Mutations in a nanobody designed against FlgN

The target was the flagellar protein FlgN from a Deltaproteobacteria bacterium. The site was helical, with a hydrophobic patch bordered by basic and polar side chains. All structures and outcomes described here were predicted by computation and judged at the interface, not measured.

Target sequence: MQQLIGLLERKNLCFRSFNKLCQDFLDDIAKGEAGNLEVFQKRRKGLISVLEQLEFEVSNFLNGMVPDAEIPREVRTKVDLLLREKDSIVKSILDLDLQILAYIDRMKDETIQKLQSLQSGRRTVGAYRSPMDTVEAAEGTKILDHEA

Starting nanobody: QVQLVESGGGSVQAGGSLRLSCAASGSLSSFEVLGWFRQAPGKEREGVAALLIEFGVTYYADSVKGRFTVSLDNAKNTVYLQMNSLKPEDTALYYCAADKDFGGDAFSVDYYDYWGQGTQVTVSA

Here is the predicted structure of the unmutated complex.
């Protein structure tokens, strides 16, 4: 049973690290700093891998238990507290993750709108050519052949 | 900067045991993951075992599961690889490696920035 408690404690440590990662990313965005999405995604992937391994170990421990084994009240109380802590942290992570997804979606929309505005302005005002003309990238390959 | 130094290699007959050590010259708290890799003559370097220091999570290659155990002594700033039930196929140069960021793949050589010089393990039939 101490093995199970240790596993649950390490899972909660990992969940707290996950929550901090999400919060730090949002804090950087709120300060106007460009968040490093690549670093965030790498660290997020690492934490998910740790959680998957710890969950596998918890499942193995539980599958090896005798059904209806007498579990001391102190152990049941500690497990309940750890699971309630986990539920609270996961709830926070899900809320932060939604905020991060909303930011990413807004960033994509603003980029698309800027590109559409540049496309429209190019047709109206003349040949404004940005390295960011992404909609016409296939045509741009042929155009780039004349870059001199 | 931080140096990694392996020791404990040697020759042993099949079925025997060896314990490898990897000592760090700096604080292990600067790393997230420590890995053991090996390279047999004419083969590519492959991951053997890894330890996520903060979380105490371990990873093992299928070929060594149940035979090898990675452990950490924080007080000595040292990682160990206990190798039991050794086979001739375990003959290789064994490397300790470390990285400051874990990206979910414990056995990708390209994700480790810090490497030791290696210690030879030879298992005779």
């Amino acid at each position: 049973m101490q093995q199970l408690i240790g596993l649950l404690e390490r899972k909660n440590l990992c969940f707290r690290s996950f929550n901090k990662l999400c919060q730090d990313f949002l804090d950087d965005i709120a300060k106007g700093e460009a968040g490093n999405l690549e670093v965030f995604q790498k660290r997020r992937k690492g934490l998910i891998s740790v959680l998957e391994q710890l969950e596998f170990e918890v499942s193995n421990f539980l599958n090896g238990m005798v059904p209806d084994a007498e579990i001391p009240r102190e152990v049941r109380t500690k497990v309940d507290l750890l699971l309630r802590e986990k539920d609270s942290i996961v709830k926070s992570i899900l809320d932060l993750d939604l905020q991060i997804l909303a930011y990413i979606d807004r960033m994509k929309d603003e980029t698309i709108q800027k590109l559409q505005s540049l496309q429209s302005g190019r047709r109206t005002v003349g040949a404004y050519r940005s390295p960011m003309d992404t909609v016409e990238a296939a045509e741009g390959t042929k155009i780039l052949d004349h870059e001199a | 900067q931080v140096q990694l130094v392996e020791s404990g290699g040697g020759s042993v007959q099949a079925g025997g045991s060896l314990r490898l050590s990897c000592a760090a010259s700096g604080s292990l708290s600067s790393f997230e993951v420590l890995g053991w890799f090996r390279q047999a003559p004419g083969k590519e370097r492959e991951g053997v075992a890894a330890l996520l220091i903060e979380f105490g999570v371990t990873y093992y290659a299928d070929s060594v599961k149940g035979r090898f155990t990675v452990s950490l002594d924080n007080a000595k700033n040292t990682v160990y690889l206990q190798m039991n039930s050794l086979k001739p196929e375990d003959t290789a140069l064994y490397y300790c490696a470390a990285d400051k960021d874990f990206g979910g793949d414990a056995f990708s050589v390209d994700y480790y920035d810090y490497w030791g010089q290696g210690t030879q393990v030879t298992v005779s039939a």

Residues were numbered sequentially along each chain, not by an antibody scheme. The site comprised target residues from Arg10 to Ser17 and from Lys42 to Glu57, which the nanobody reached mainly through CDR2 and CDR3. Each variant was made from the best design so far, the template, and compared with it. Mutations always refer to the binder.

1. I53P, in CDR2, was predicted to be advantageous and entered the template. Neither isoleucine nor proline made steady contact with the target, so the contacts did not explain the gain. Proline restricts the backbone and may have steadied the loop in a suitable shape.

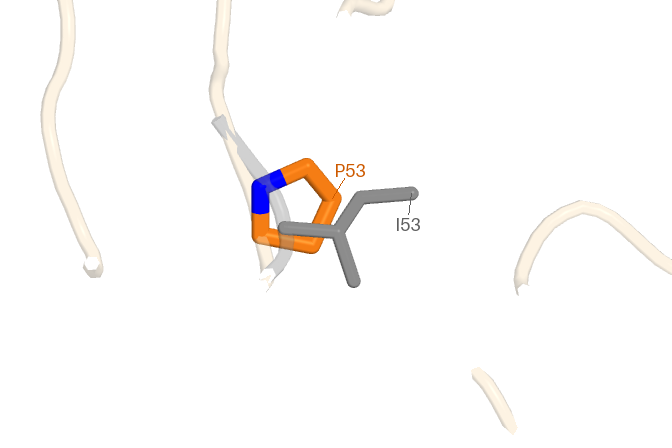
Close-up of I53P, with no target residue near enough to draw; close-ups show the old side chain in gray, the new one in orange and target residues in blue. The close-ups each come from a single predicted structure, whose polar contacts are dashed; the text goes by what most predictions agree on, which may be fewer bonds.

2. F55I, also in CDR2, was expected to hurt severely. Phe55 had packed against the target's Leu13, Cys14, Leu47 and Val50, with a backbone hydrogen bond to Arg10. Isoleucine reached only Cys14 and Val50, and the binder's Gly56, Val57 and Tyr59 each lost a contact. The shorter, branched side chain probably could not span the hydrophobic patch.

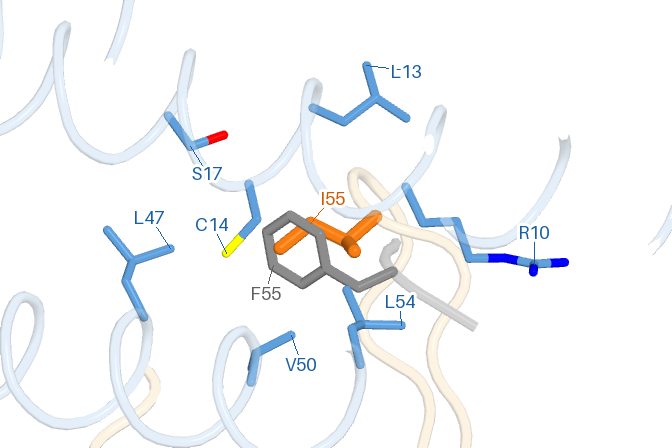
F55I with target residues Arg10, Leu13, Cys14, Leu47 and Val50 among those drawn.

3. G104H, in CDR3, was predicted to be highly damaging. Gly104 had only grazed the target's Lys45, Gly46 and Ser49, whereas histidine packed against Lys45. The loop may need glycine's small size or backbone freedom to lie close to the helix.

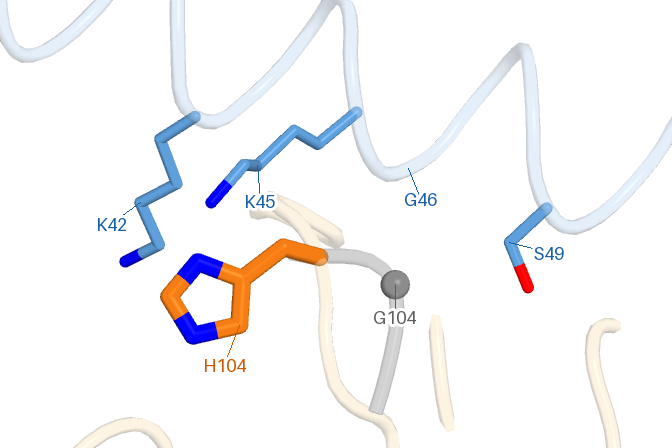
G104H beside the target's Lys42, Lys45, Gly46 and Ser49.

4. A large loss was also expected from F55L. Leucine retained the target's Leu13, Cys14 and Val50 but lost Leu47 and the bond to Arg10. The binder's Gly56, Val57 and Tyr59 again lost contacts, although its Asp101 gained a backbone hydrogen bond to the target's Lys42. Hydrophobicity alone seemed insufficient without the ring's broad face.

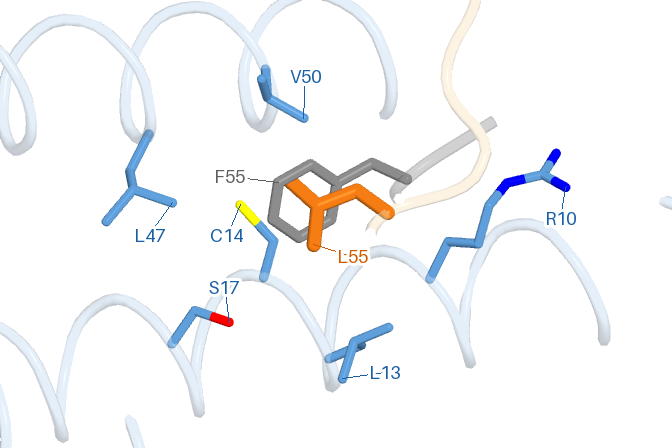
F55L against the target's Arg10, Leu13, Cys14, Ser17, Leu47 and Val50.

5. D99P, in CDR3, was predicted to do considerable damage. The salt bridge from Asp99 to the target's Lys42 disappeared. The binder's Phe102 shifted from the target's Gly46 and Val50 to Arg43, and its Tyr59 lost a hydrogen bond while Glu54 gained one. These wider changes suggested that proline had distorted the loop.

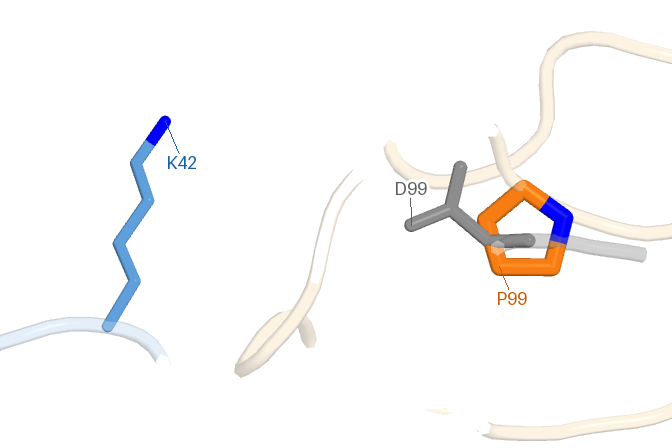
D99P near the target's Lys42.

6. F102I, in CDR3, was expected to hurt. Phe102 had covered the target's Gly46, Ser49 and Val50, but isoleucine packed only on Gly46. A glycine leaves an open spot on a helix, which a flat ring probably fills better.

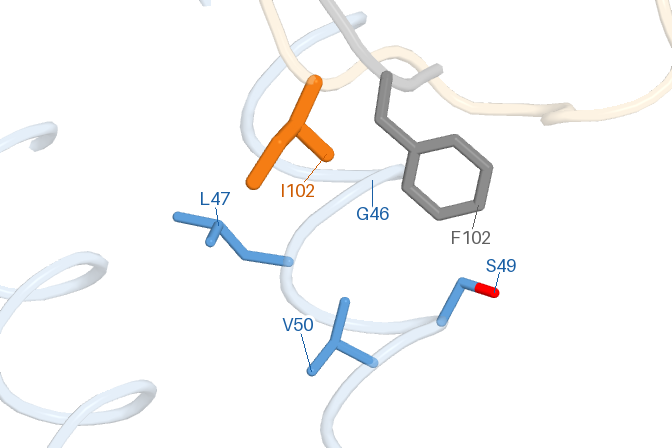
F102I with the target's Gly46, Leu47, Ser49 and Val50.

7. Y59R, in CDR2, was predicted to be tolerated, and the template stayed unchanged. Like tyrosine, arginine hydrogen-bonded to the backbone and side chain of the target's Ser49, and it replaced packing on Gln53 with a hydrogen bond. The binder's Glu54 and Thr58 also gained bonds, without net benefit. A long hydrogen-bond donor appeared to suffice.

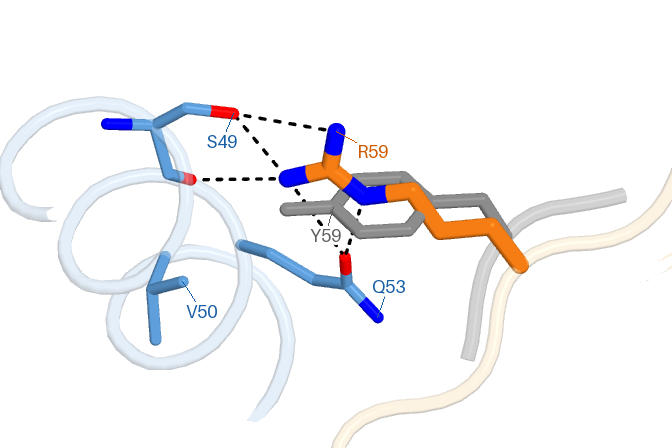
Y59R facing the target's Ser49, Val50 and Gln53.

8. L52V, in CDR2, was expected to help and was carried forward. Both side chains made only marginal contact with the target's Val50, leaving the improvement unexplained by the contacts. The smaller valine may have fitted better within the binder.

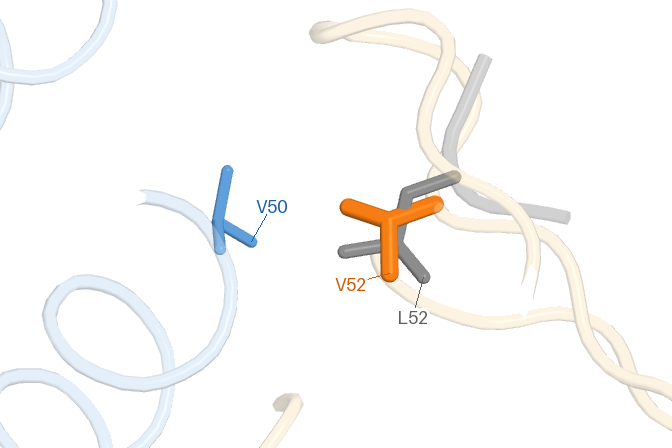
L52V next to the target's Val50.

9. Little change was predicted for F102Y, which was not adopted. Tyrosine preserved the packing on the target's Gly46, Ser49 and Val50 and added a hydrogen bond to Ser49. The binder's Gly104 lost its backbone bond to that serine, so one bond may simply have replaced another.

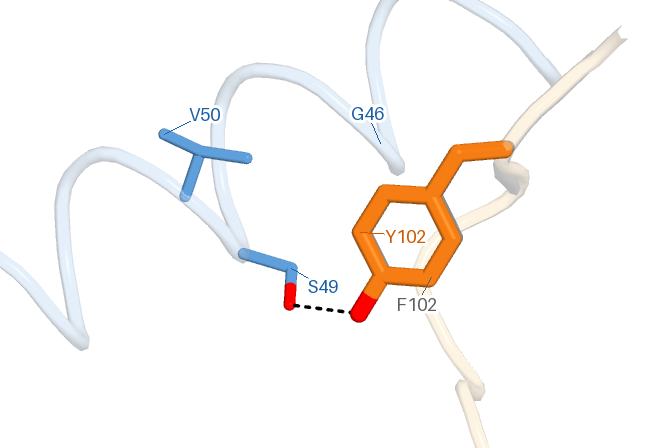
F102Y over the target's Gly46, Ser49 and Val50.

10. V52Y, G56K, Y59T and G103Y together were predicted to be very damaging. Tyr52 packed on the target's Val50 and Lys56 on its Arg10, but Thr59 lost the contacts with Ser49 and Gln53. Tyr103 merely brushed the target's Lys42, which lost its interactions with the binder's Asp99 and Asp101. The binder's Phe102 exchanged packing on Ser49 for Leu47. No single mutation could be blamed.

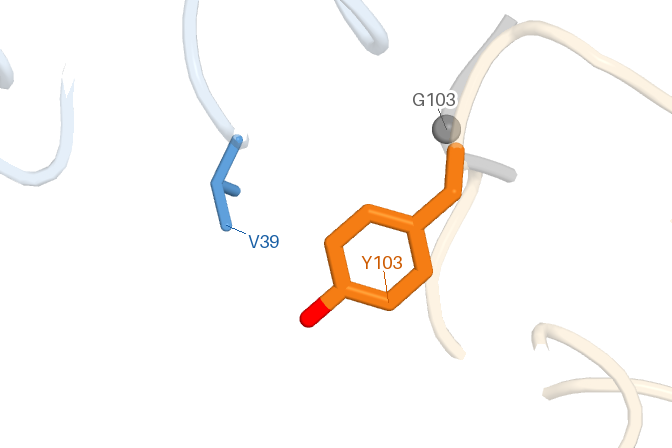
G103Y and the target's Val39, with the old binder laid onto the new pose.

11. The combination of F55M, T58I, G103F and Y111F was expected to hurt greatly. Met55 kept most of the ring's contacts but not the target's Ser17 or Leu47. Phe103 packed on the target's Lys42, while the binder's Asp99 and Asp101 lost that partner and its Gly104 lost Ser49. Positions 58 and 111 remained peripheral. Poorer coverage at 55 and crowding at 103 were both plausible causes.

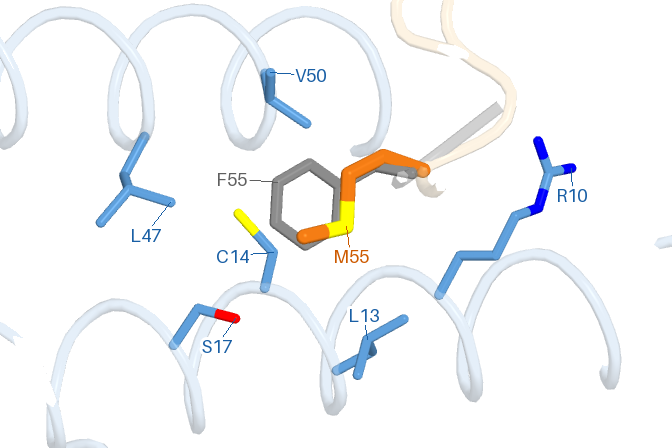
F55M with the target's Arg10, Leu13, Cys14, Ser17, Leu47 and Val50.

12. E54L, F55W, Y59L and F102L, made together, were predicted to be severely damaging. The variant could not be placed reliably on the target, so its contacts were unknown. Three well-connected aromatic residues had changed at once, along with Glu54, which had lightly touched the target's Leu13 and Ser17. Their separate effects could not be resolved.

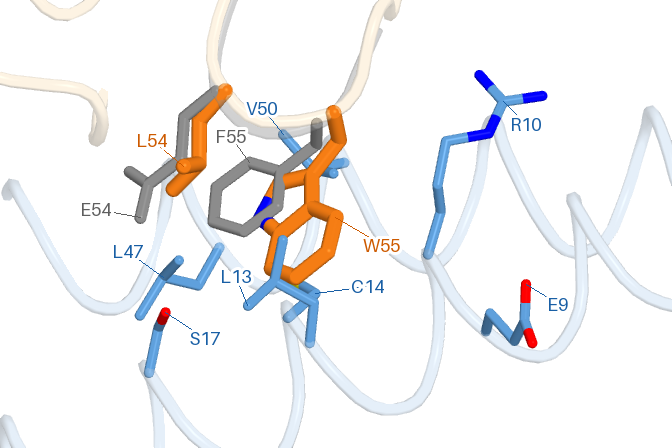
F55W and E54L laid onto the earlier design's pose, with target residues including Arg10, Leu13, Cys14, Ser17, Leu47 and Val50.

13. V109E, in CDR3, was expected to make no real difference and was not kept. Neither side chain engaged the target steadily, which probably explained why the added charge mattered little.

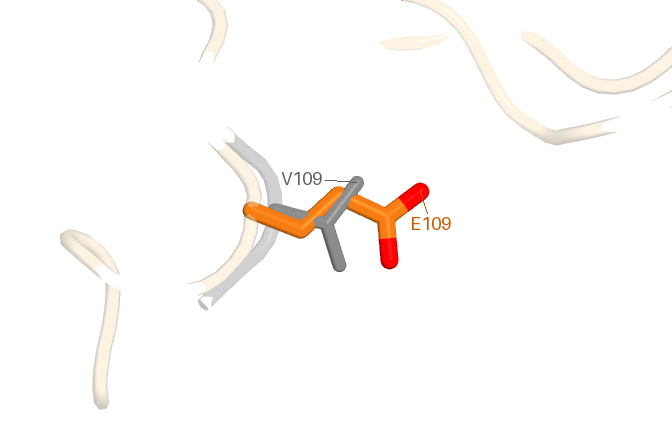
V109E, with no target residue close enough to be drawn.

14. D110E was predicted to be tolerated, leaving the template as it was. This CDR3 position kept its charge and still lacked a steady target contact. A new hydrogen bond from the binder's Tyr59 to the backbone of the target's Val50 brought no clear benefit.

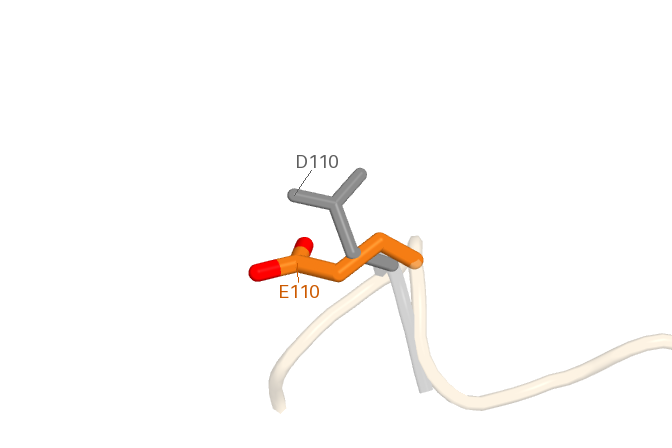
D110E, with no target residue within drawing range.

15. For K100E, also in CDR3, the prediction was neutral, and it was not retained. Neither lysine nor glutamate had a stable partner on the target, consistent with the indifference to charge reversal.

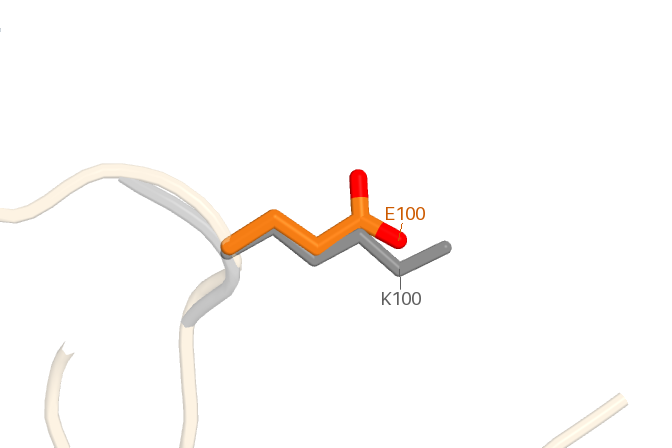
K100E, with no target residue near enough to show.

16. Y59S was expected to hurt. Serine lost both hydrogen bonds to the target's Ser49 and the packing on Gln53, and the binder's Phe102 also ceased packing on Ser49. Since arginine had been tolerated, the likely problem was insufficient reach.

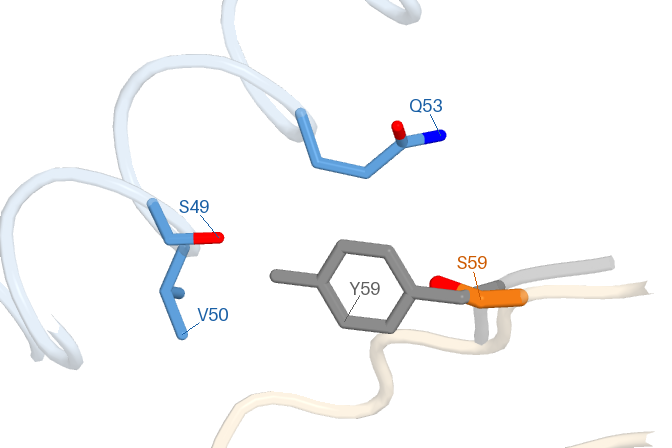
Y59S opposite the target's Ser49, Val50 and Gln53.

17. D99G, V109E, D110E and Y111E were jointly predicted to be advantageous, and all four entered the template. Gly99 gave up the salt bridge to the target's Lys42, Glu111 only grazed that lysine, and Glu109 and Glu110 made no steady contact. The target's Arg43 switched its salt bridge from the binder's Asp101 to Glu54. Extra negative charge may have suited this basic edge, but no one mutation could be credited. The bridge from position 99 was dispensable here, suggesting that D99P had hurt mainly through its backbone.

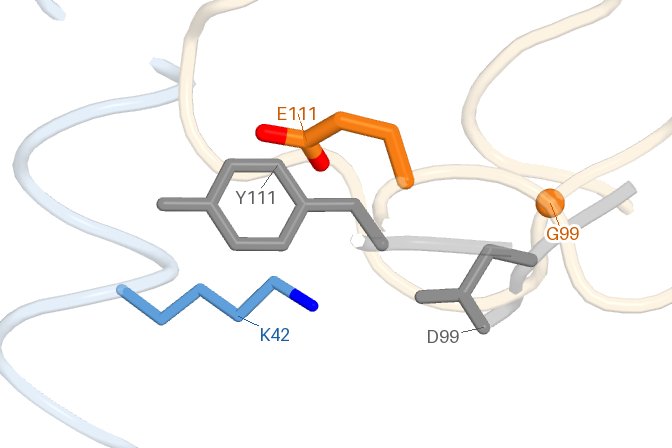
D99G and Y111E near the target's Lys42.

18. F102Y, made on the new template, was again predicted to be tolerated and was not adopted. The ring kept its packing on the target's Gly46, Ser49 and Val50, and a new hydrogen bond to Ser49 once more came with the loss of the one from the binder's Gly104.

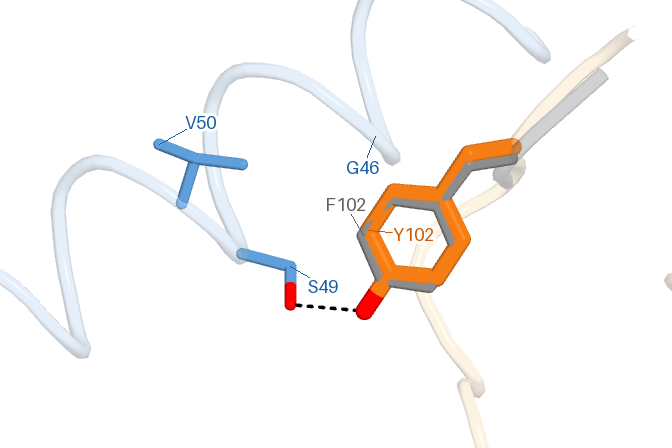
F102Y on the later template, with the target's Gly46, Ser49 and Val50.

The best design was variant 17, carrying L52V, I53P, D99G, V109E, D110E and Y111E. It had a confidently modelled interface and was predicted to be far better than the starting nanobody.

Final sequence: QVQLVESGGGSVQAGGSLRLSCAASGSLSSFEVLGWFRQAPGKEREGVAALVPEFGVTYYADSVKGRFTVSLDNAKNTVYLQMNSLKPEDTALYYCAAGKDFGGDAFSEEEYDYWGQGTQVTVSA

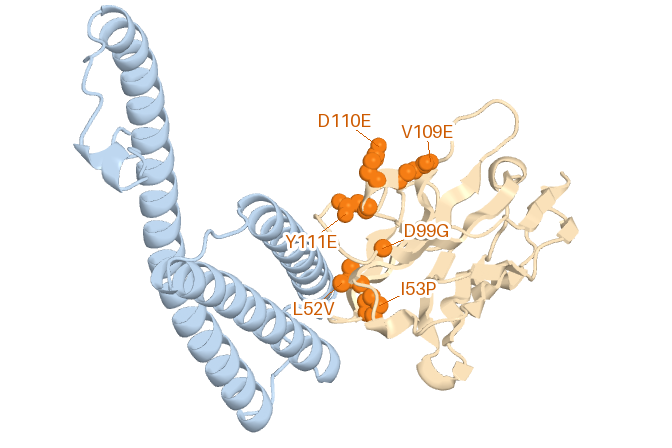
The final complex, with the target in pale blue, the binder in pale orange and side chains that differ from the start as orange spheres.

Against this target, the predictions favored two aromatic anchors. The binder's Phe55 covered the target's Leu13, Cys14, Ser17, Leu47 and Val50, and position 102 suited phenylalanine or tyrosine over Gly46, Ser49 and Val50. Position 59 called for a long hydrogen-bond donor, tyrosine or arginine, to reach the target's Ser49 and Gln53. In the final model, the binder's Val52 and Val57 added packing around the target's Val50, and the backbones of its residues 55 and 56 bonded to Arg10. At the basic edge, the binder's Glu32 and Glu54 paired with the target's Arg43, and its Asp101 contacted Lys42.

The predicted gains came from mutations outside the anchors: valine at 52, proline at 53 and a more acidic CDR3 with glycine at 99. The predictions disfavored aliphatic replacements for either ring, a short side chain at 59, proline at 99 and histidine in place of Gly104. Bulky residues at 103 were also suspect, although they were tried only in combination.